# Shaping a nanobody against a DUF397 protein

The surface this nanobody covers is mostly β-strand, rich in arginine and flanked by a loop carrying a proline and a glycine. It offers backbone for hydrogen bonding, charges for salt bridges and small nonpolar patches to rest against. It belongs to a DUF397 domain-containing protein from Pseudonocardiaceae.

Target sequence: MDLVERAATPSVGTRRAWRIHCSDVVNRERCLTVVVDKGKVVLVGPPGETAVLSAGQLGQLRTALREAADQAER

Starting nanobody, 121 residues: QVQLQESGGGLVQAGGSLRLSCAASRSISILNSTNWYRQPPGMQRELVATITSGGDINYADSVKGRFTISRDRARNTVYLQMNSLKPEDTGVYYCNADEINDREHLLTYYWGQGTQVTVSS

Folding the sequences together gives this model.
């Protein structure tokens, strides 16, 4: 039982997530994703790149972080 | 729902090559990202390679230049070509993918069962 359960990683699951449009340092269109994982807020940037946000995109991130924090505290 | 099935693992000598496949039960075009992870014996699962829906690719430093992730949308399959294999590449390789519903703010992730890769010296 225990060995089978360890080998049988949960095959599907869900998390709350907010996708924010951004750019990288060479202005390609990218996304920054805010994910709630139990009591943690995880920021997932564009793979291997720096996320760069305009003022409006920063506002969207602020809203997403507030919602994520509320979700994480529940 | 999406089901993921890995294949292509096996026993290979150091310096050898293997190609892993991750077959998806539905179109891989709906997935936000598809990833390969590995779990070395007695260690935590670690990210190896990522390909996003937009085609952006990233690798762990330990495999750069040796591993290549690719996809075949017609076959709903993501591949990991592993060249110049080393004993430290030994582990169970897992396919992982996620999709995001922006309206519902919901990320759904999927894991395969894994395929064993053993690299002997």
């Amino acid at each position: 039982m225990d060995l089978v359960e360890r080998a049988a990683t949960p095959s599907v699951g869900t998390r709350r997530a907010w996708r924010i449009h951004c750019s990288d340092v060479v202005n390609r269109e990218r996304c920054l994703t805010v994910v709630v994982d139990k009591g943690k807020v995880v920021l997932v940037g564009p793979p291997g790149e720096t996320a760069v946000l305009s003022a409006g995109q920063l506002g969207q991130l602020r809203t997403a972080l507030r919602e994520a924090a509320d979700q994480a505290e529940r | 729902q999406v089901q993921l099935q890995e294949s292509g693992g096996g026993l290979v000598q150091a310096g050898g090559s293997l190609r892993l496949s991750c077959a998806a039960s539905r179109s891989i075009s709906i997935l936000n990202s598809t990833n390969w992870y590995r779990q070395p014996p007695g260690m935590q699962r670690e990210l190896v390679a990522t390909i996003t829906s937009g085609g952006d690719i990233n690798y762990a430093d330990s495999v750069k230049g040796r591993f290549t992730i690719s996809r075949d949308r017609a076959r709903n399959t993501v591949y990991l070509q592993m060249n110049s294999l080393k004993p430290e590449d030994t582990g169970v390789y897992y396919c992982n993918a996620d999709e995001i519903n922006d309206r519902e703010h919901l990320l759904t992730y999927y894991w395969g069962q894994g395929t064993q890769v053993t690299v002997s010296s």

The structures here are computed, not measured, so every effect on binding is a prediction. Numbering runs sequentially along each chain, without an antibody scheme.

The binder's CDR3 loop and the framework residue just after it run along target S11 to R19, pairing backbone with backbone. CDR1 also reaches target R19, while CDR2 meets target R30 and P47. Each variant is built on the best design so far, the working design.

## 1. D102→G + L107→I

Carrying D102→G + L107→I, the binder is predicted to bind far less well than the starting design. In CDR3, D102 forms a salt bridge with target R19, while L107 pairs with the backbone of target R15 and rests on A17. Glycine removes the charge, and isoleucine branches closer to the backbone. No reliable binding position emerges, and either change could be responsible.

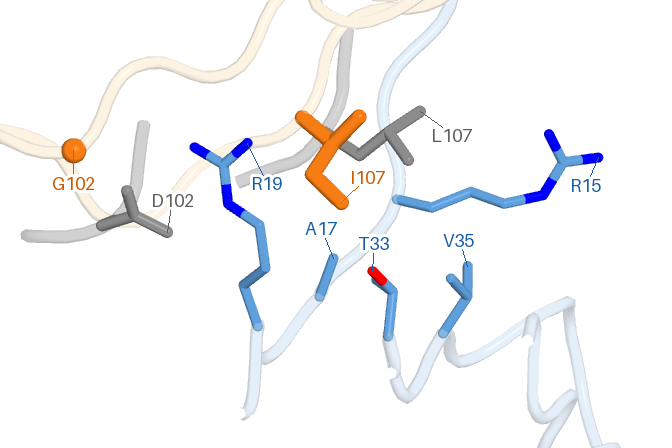
L107→I and D102→G laid onto the earlier pose, with old side chains gray, new ones orange and target R15, A17, R19, T33 and V35 blue. Throughout, dashed lines are the polar contacts of just the one model drawn; only those that persist from model to model count as bonds in the text.

## 2. D102→M

The modelled interface after D102→M is much less stable. Methionine is long enough to lie along target R19 but cannot replace aspartate's salt bridge, and the binder's placement becomes uncertain. This suggests that the negative charge matters.

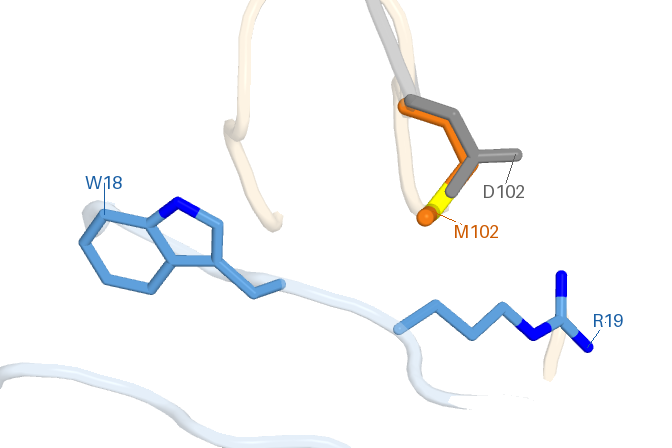
D102→M beside target W18 and R19.

## 3. D56→W + H105→I

With D56→W + H105→I, the binder likely ranks far below the working design. D56 in CDR2 pairs its charge with target R30. H105 in CDR3 makes backbone hydrogen bonds with target R16 and A17 and leans on W18. With both turned hydrophobic, no convincing complex forms, and their effects cannot be separated.

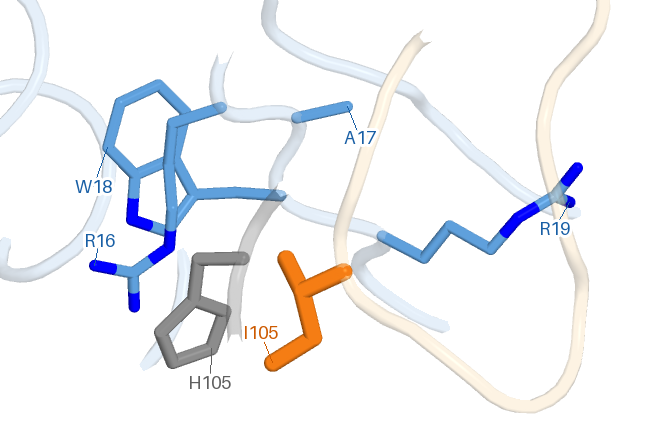
H105→I near target R16, A17, W18 and R19.

## 4. H105→Q

Carrying H105→Q, the binder is severely impaired in predicted binding. Glutamine is polar and could in principle keep the backbone bonds, yet the variant finds no dependable fit. The missing ingredient may be histidine's flat ring against target W18.

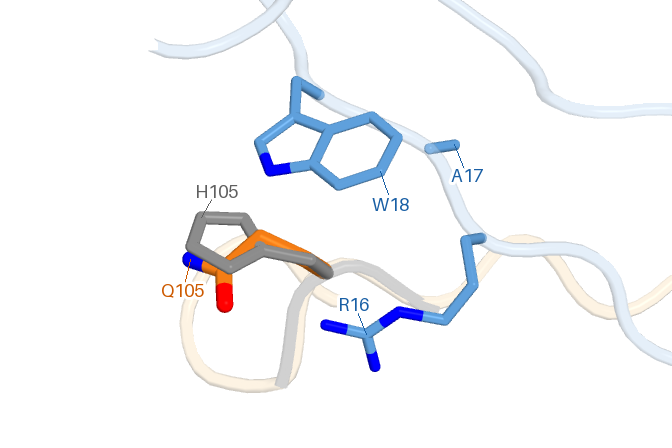
H105→Q with target R16, A17 and W18.

## 5. L107→Y

After L107→Y, the interface is expected to be far less stable. Leucine sits against the small target A17, within the paired stretch of CDR3. A larger, stiffer tyrosine may crowd that pairing, although the model is too uncertain to show it.

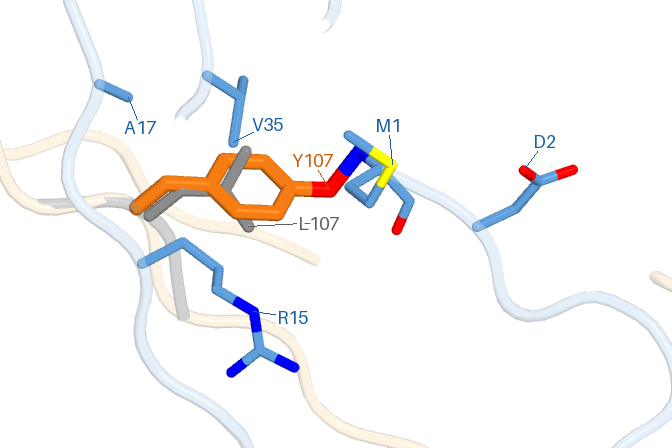
L107→Y among target M1, D2, R15, A17 and V35.

## 6. I100→T

I100→T likely puts the binder far below the working design. This CDR3 isoleucine lies against target R19, and with threonine the binder cannot be placed reliably. Arginine has a hydrocarbon stem beneath its charged tip, which a smaller, more polar neighbour probably covers less well.

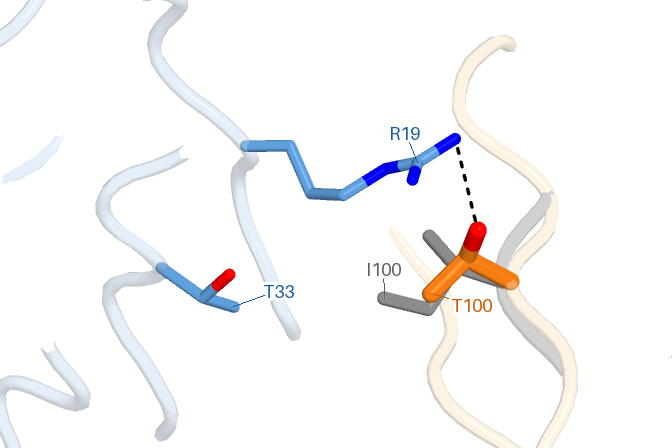
I100→T next to target R19 and T33.

## 7. Y109→R + Y110→F

Carrying Y109→R + Y110→F, the binder is predicted to bind much more weakly. At the end of CDR3, Y109 covers target V12, G13 and R15 and bonds to the G13 backbone, while Y110 touches target V12. The variant has no settled position. Repulsion between the new arginine and target R15 is plausible, but Y110 loses its hydroxyl at the same time.

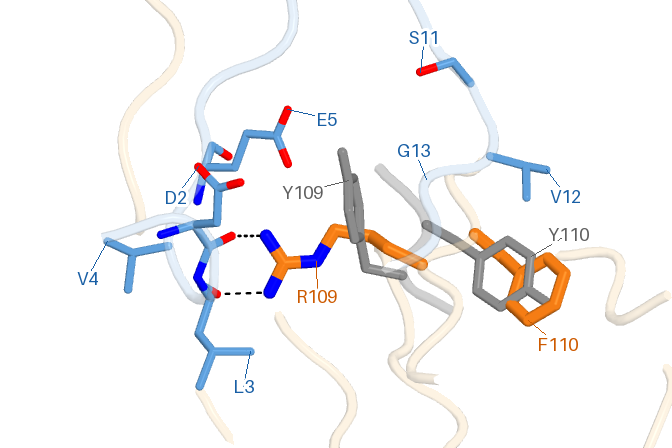
Y109→R and Y110→F with target D2 to E5 and S11 to G13.

## 8. Y109→V

The modelled interface after Y109→V is less stable than the working design's. Valine keeps the backbone bond to target G13, but now packs against target P10, S11 and V12, giving up R15.

The neighbours adjust. Binder L107 picks up target R15, T108 hydrogen-bonds to target T14, and W111 trades its backbone bond with target S11 for a bond to P10. Binder T52 and Y110 let go of target P47 and V12, respectively. Valine suits a strand, but the new contacts apparently do not repay the losses.

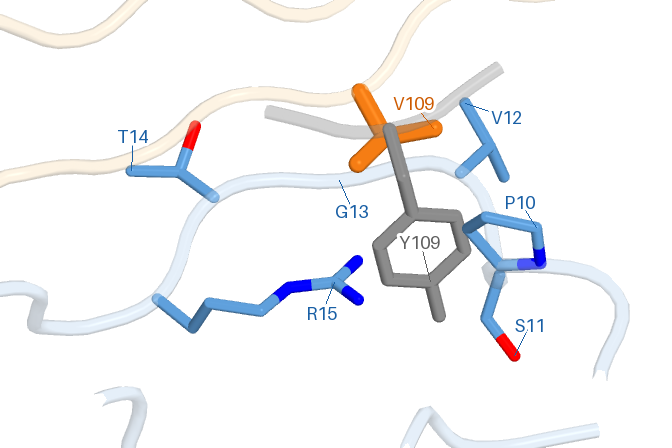
Y109→V along target P10 to R15.

## 9. H105→Q + Y109→D

With H105→Q + Y109→D, the binder likely falls far behind the working design. The rings facing target W18 and the V12 to R15 stretch both disappear, and no trustworthy arrangement remains. Since H105→Q is already very costly alone, this says little about the aspartate.

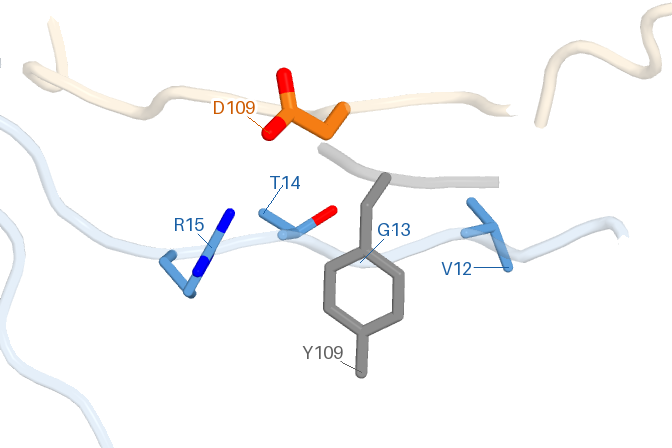
Y109→D beside target V12, G13, T14 and R15.

## 10. N32→L + D56→V

Carrying N32→L + D56→V, the binder suffers a large loss in predicted binding. N32 in CDR1 hydrogen-bonds to target R19, and D56 bridges to target R30. Neither nonpolar replacement can engage an arginine's tip, which may explain why the docking becomes uncertain, though the share of each is unknown.

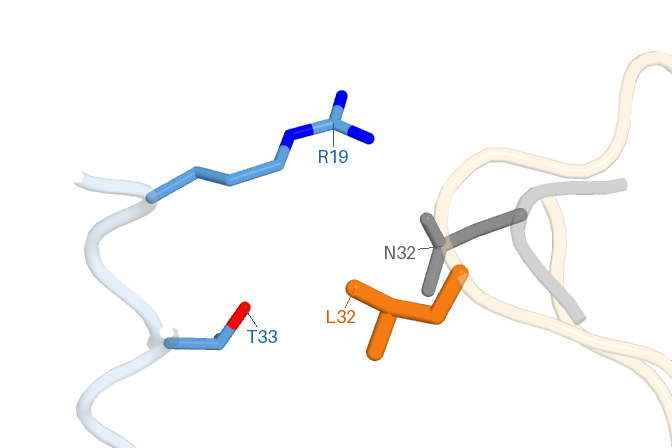
N32→L laid onto the earlier pose, near target R19 and T33.

## 11. Y109→I + Y110→R

After Y109→I + Y110→R, the computed interface is far less stable. Both aromatic rings around target V12 are gone, and a positive charge arrives near an arginine-rich surface. Either could hurt, and there is no credible complex to tell them apart.

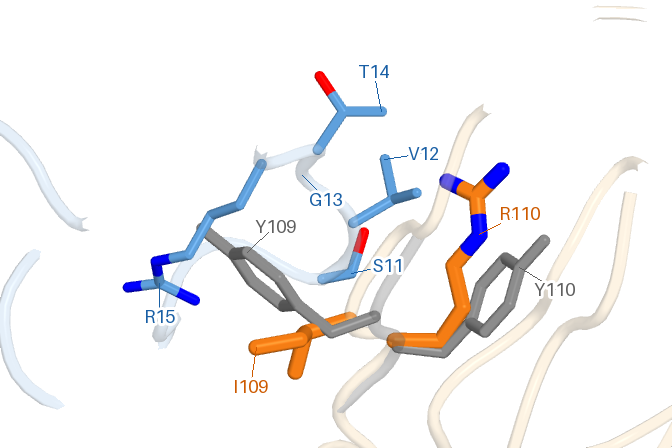
Y109→I and Y110→R laid onto the earlier pose, along target S11 to R15.

## 12. N58→A + Y109→D

With N58→A + Y109→D, the binder likely ranks far beneath the working design. In CDR2, alanine still touches target P47, as asparagine does. The aspartate keeps the backbone bond to target G13 and gains a salt bridge with R15, but loses tyrosine's packing.

The binder shifts, bringing D56 onto target P47 and taking T108 off target T14. A new salt bridge evidently need not make up for lost surface contact, though neither change is isolated here.

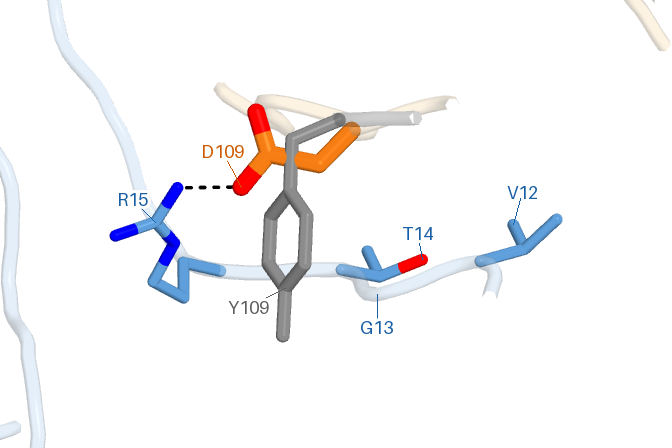
Y109→D with target V12, G13, T14 and R15.

## 13. Y110→L

Carrying Y110→L, the binder is expected to be greatly weakened. Leucine fails to keep tyrosine's hold on target V12, and the nanobody moves. Binder L31 and L107 meet target T33 and V35, respectively, and T108 hydrogen-bonds to target T14. Meanwhile, binder N32, T52 and D56 lose their partners, target R19, P47 and R30. Y110 may therefore help set the orientation of the whole binder.

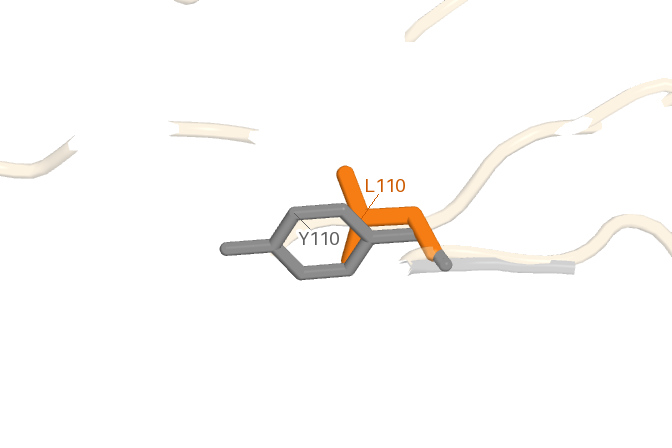
Y110→L with the old binder laid onto the new pose and no target residue close enough to draw.

## 14. D56→G

The modelled interface after D56→G is more stable, and this variant becomes the working design. The salt bridge to target R30 goes, and glycine only grazes R30 and P47. Elsewhere in CDR2, however, T50 now rests on target P47 and N58 reaches target G48. Removing the side chain, or freeing the backbone, plausibly lets the two loops settle together, a fit that seems worth more than the charge pair.

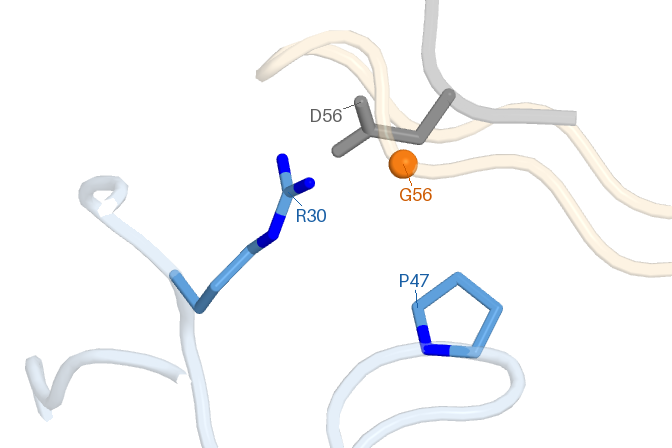
D56→G near target R30 and P47.

## 15. H105→E

With H105→E, the binder likely ranks far below the new working design. An acid might seem a good match for target R16, but histidine's bond there involves backbone, and the variant has no well-defined binding position. As with glutamine, losing the ring beside target W18 is a reasonable explanation.

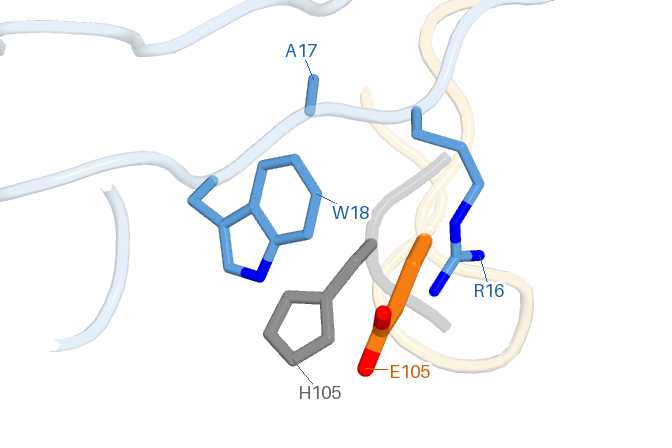
H105→E laid onto the earlier pose, by target R16, A17 and W18.

## 16. Y109→F

Carrying Y109→F, the binder is strongly impaired in predicted binding. In the working design, Y109 lies across target G13, T14 and R15 and hydrogen-bonds to R15. Phenylalanine keeps the G13 backbone bond and most of the packing, but loses T14 and the hydrogen bond to R15. Only a hydroxyl differs, so that group probably helps anchor the ring.

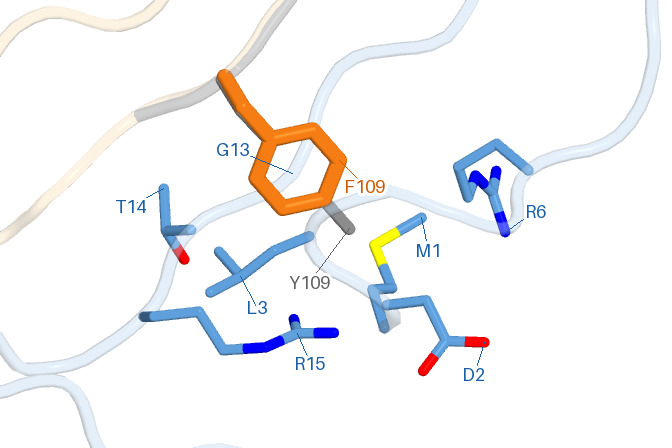
Y109→F with target G13, T14 and R15, plus M1, D2, L3 and R6.

## 17. T50→A + H105→V

After T50→A + H105→V, the interface is predicted to be much less stable. Alanine trims the side chain that meets target P47, valine removes the ring beside target W18, and the binder's position is left unresolved. This fits the other replacements of H105, although T50→A may contribute.

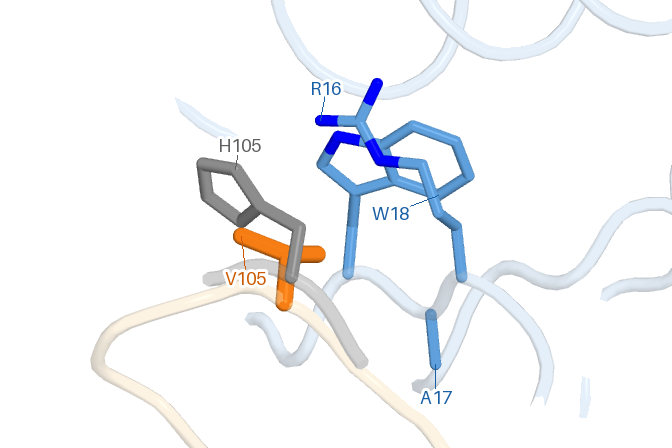
H105→V beside target R16, A17 and W18.

## 18. G54→R + G55→R

With G54→R + G55→R, the binder likely ranks above the working design, and both changes are kept. In CDR2, G54 offers just a backbone hydrogen bond to target R30. Arginine retains it, adds a salt bridge with target E29 and a hydrogen bond to H21, and lies along target R30 and C31.

Binder position 55 only brushes target R30 before and after, and D102 loses some packing on target R19 while keeping its salt bridge. The contacts point to R54 as the source of the gain, but neither arginine is tested alone.

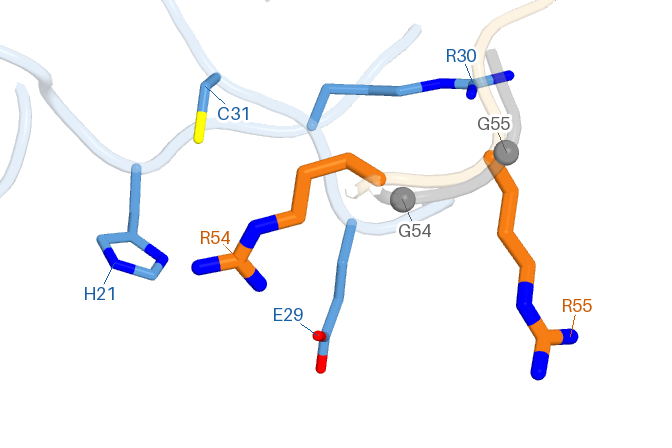
G54→R and G55→R with target H21, E29, R30 and C31.

## 19. R54→E + I100→D

Carrying R54→E + I100→D, the binder is predicted to bind far more poorly than the working design. Glutamate puts a like charge where arginine pairs with target E29, and aspartate replaces the hydrophobic cover on target R19. Both are plausible liabilities, but the complex is too uncertain to say which matters more.

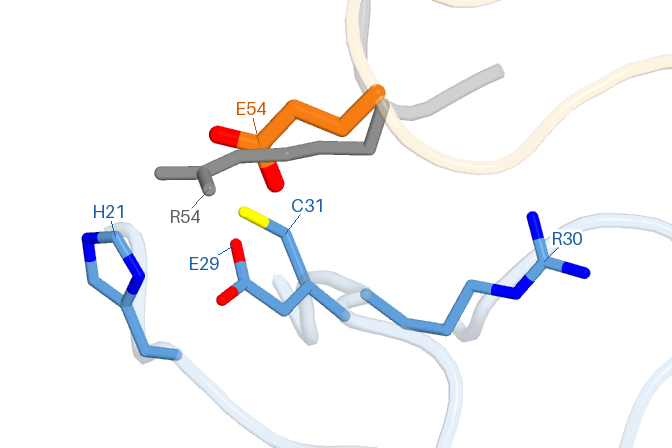
R54→E laid onto the earlier pose, near target H21, E29, R30 and C31.

## The resulting design

The best design overall carries G54→R + G55→R + D56→G, all in CDR2. It is predicted to bind better than the start, with a confidently modelled interface.

Final sequence: QVQLQESGGGLVQAGGSLRLSCAASRSISILNSTNWYRQPPGMQRELVATITSRRGINYADSVKGRFTISRDRARNTVYLQMNSLKPEDTGVYYCNADEINDREHLLTYYWGQGTQVTVSS

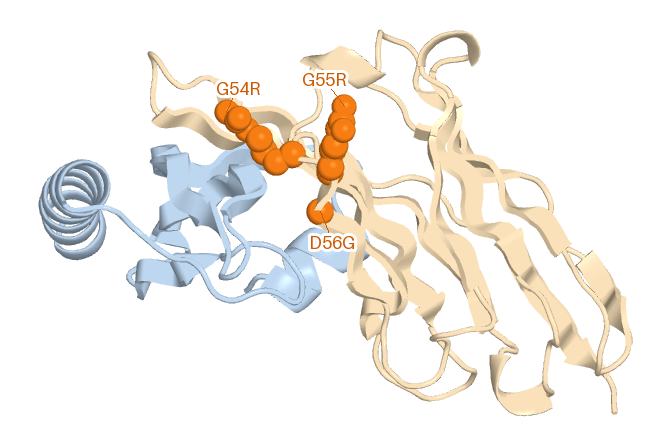
The whole final complex, with the target pale blue, the binder pale orange and side chains that differ from the start as orange spheres.

## What this target wants

The predictions favor a CDR3 that pairs with the target's strand and keeps its side chains: histidine at binder position 105 against target W18, leucine at 107 against A17, tyrosine with its hydroxyl at 109 beside R15, and tyrosine at 110 on V12. Around target R19, they favor a hydrophobic residue at binder position 100 and an acid at 102, with weaker evidence for a polar residue at 32.

In CDR2, they favor glycine at 56, with T50, T52 and N58 resting on target P47. They also favor the arginine pair at 54 and 55, of which R54 reaches target H21 and E29.

They argue against trading away the CDR3 rings, putting a bulky ring at 107, or adding an acid merely because a target arginine is near. On this surface, charge appears to help when close packing comes with it.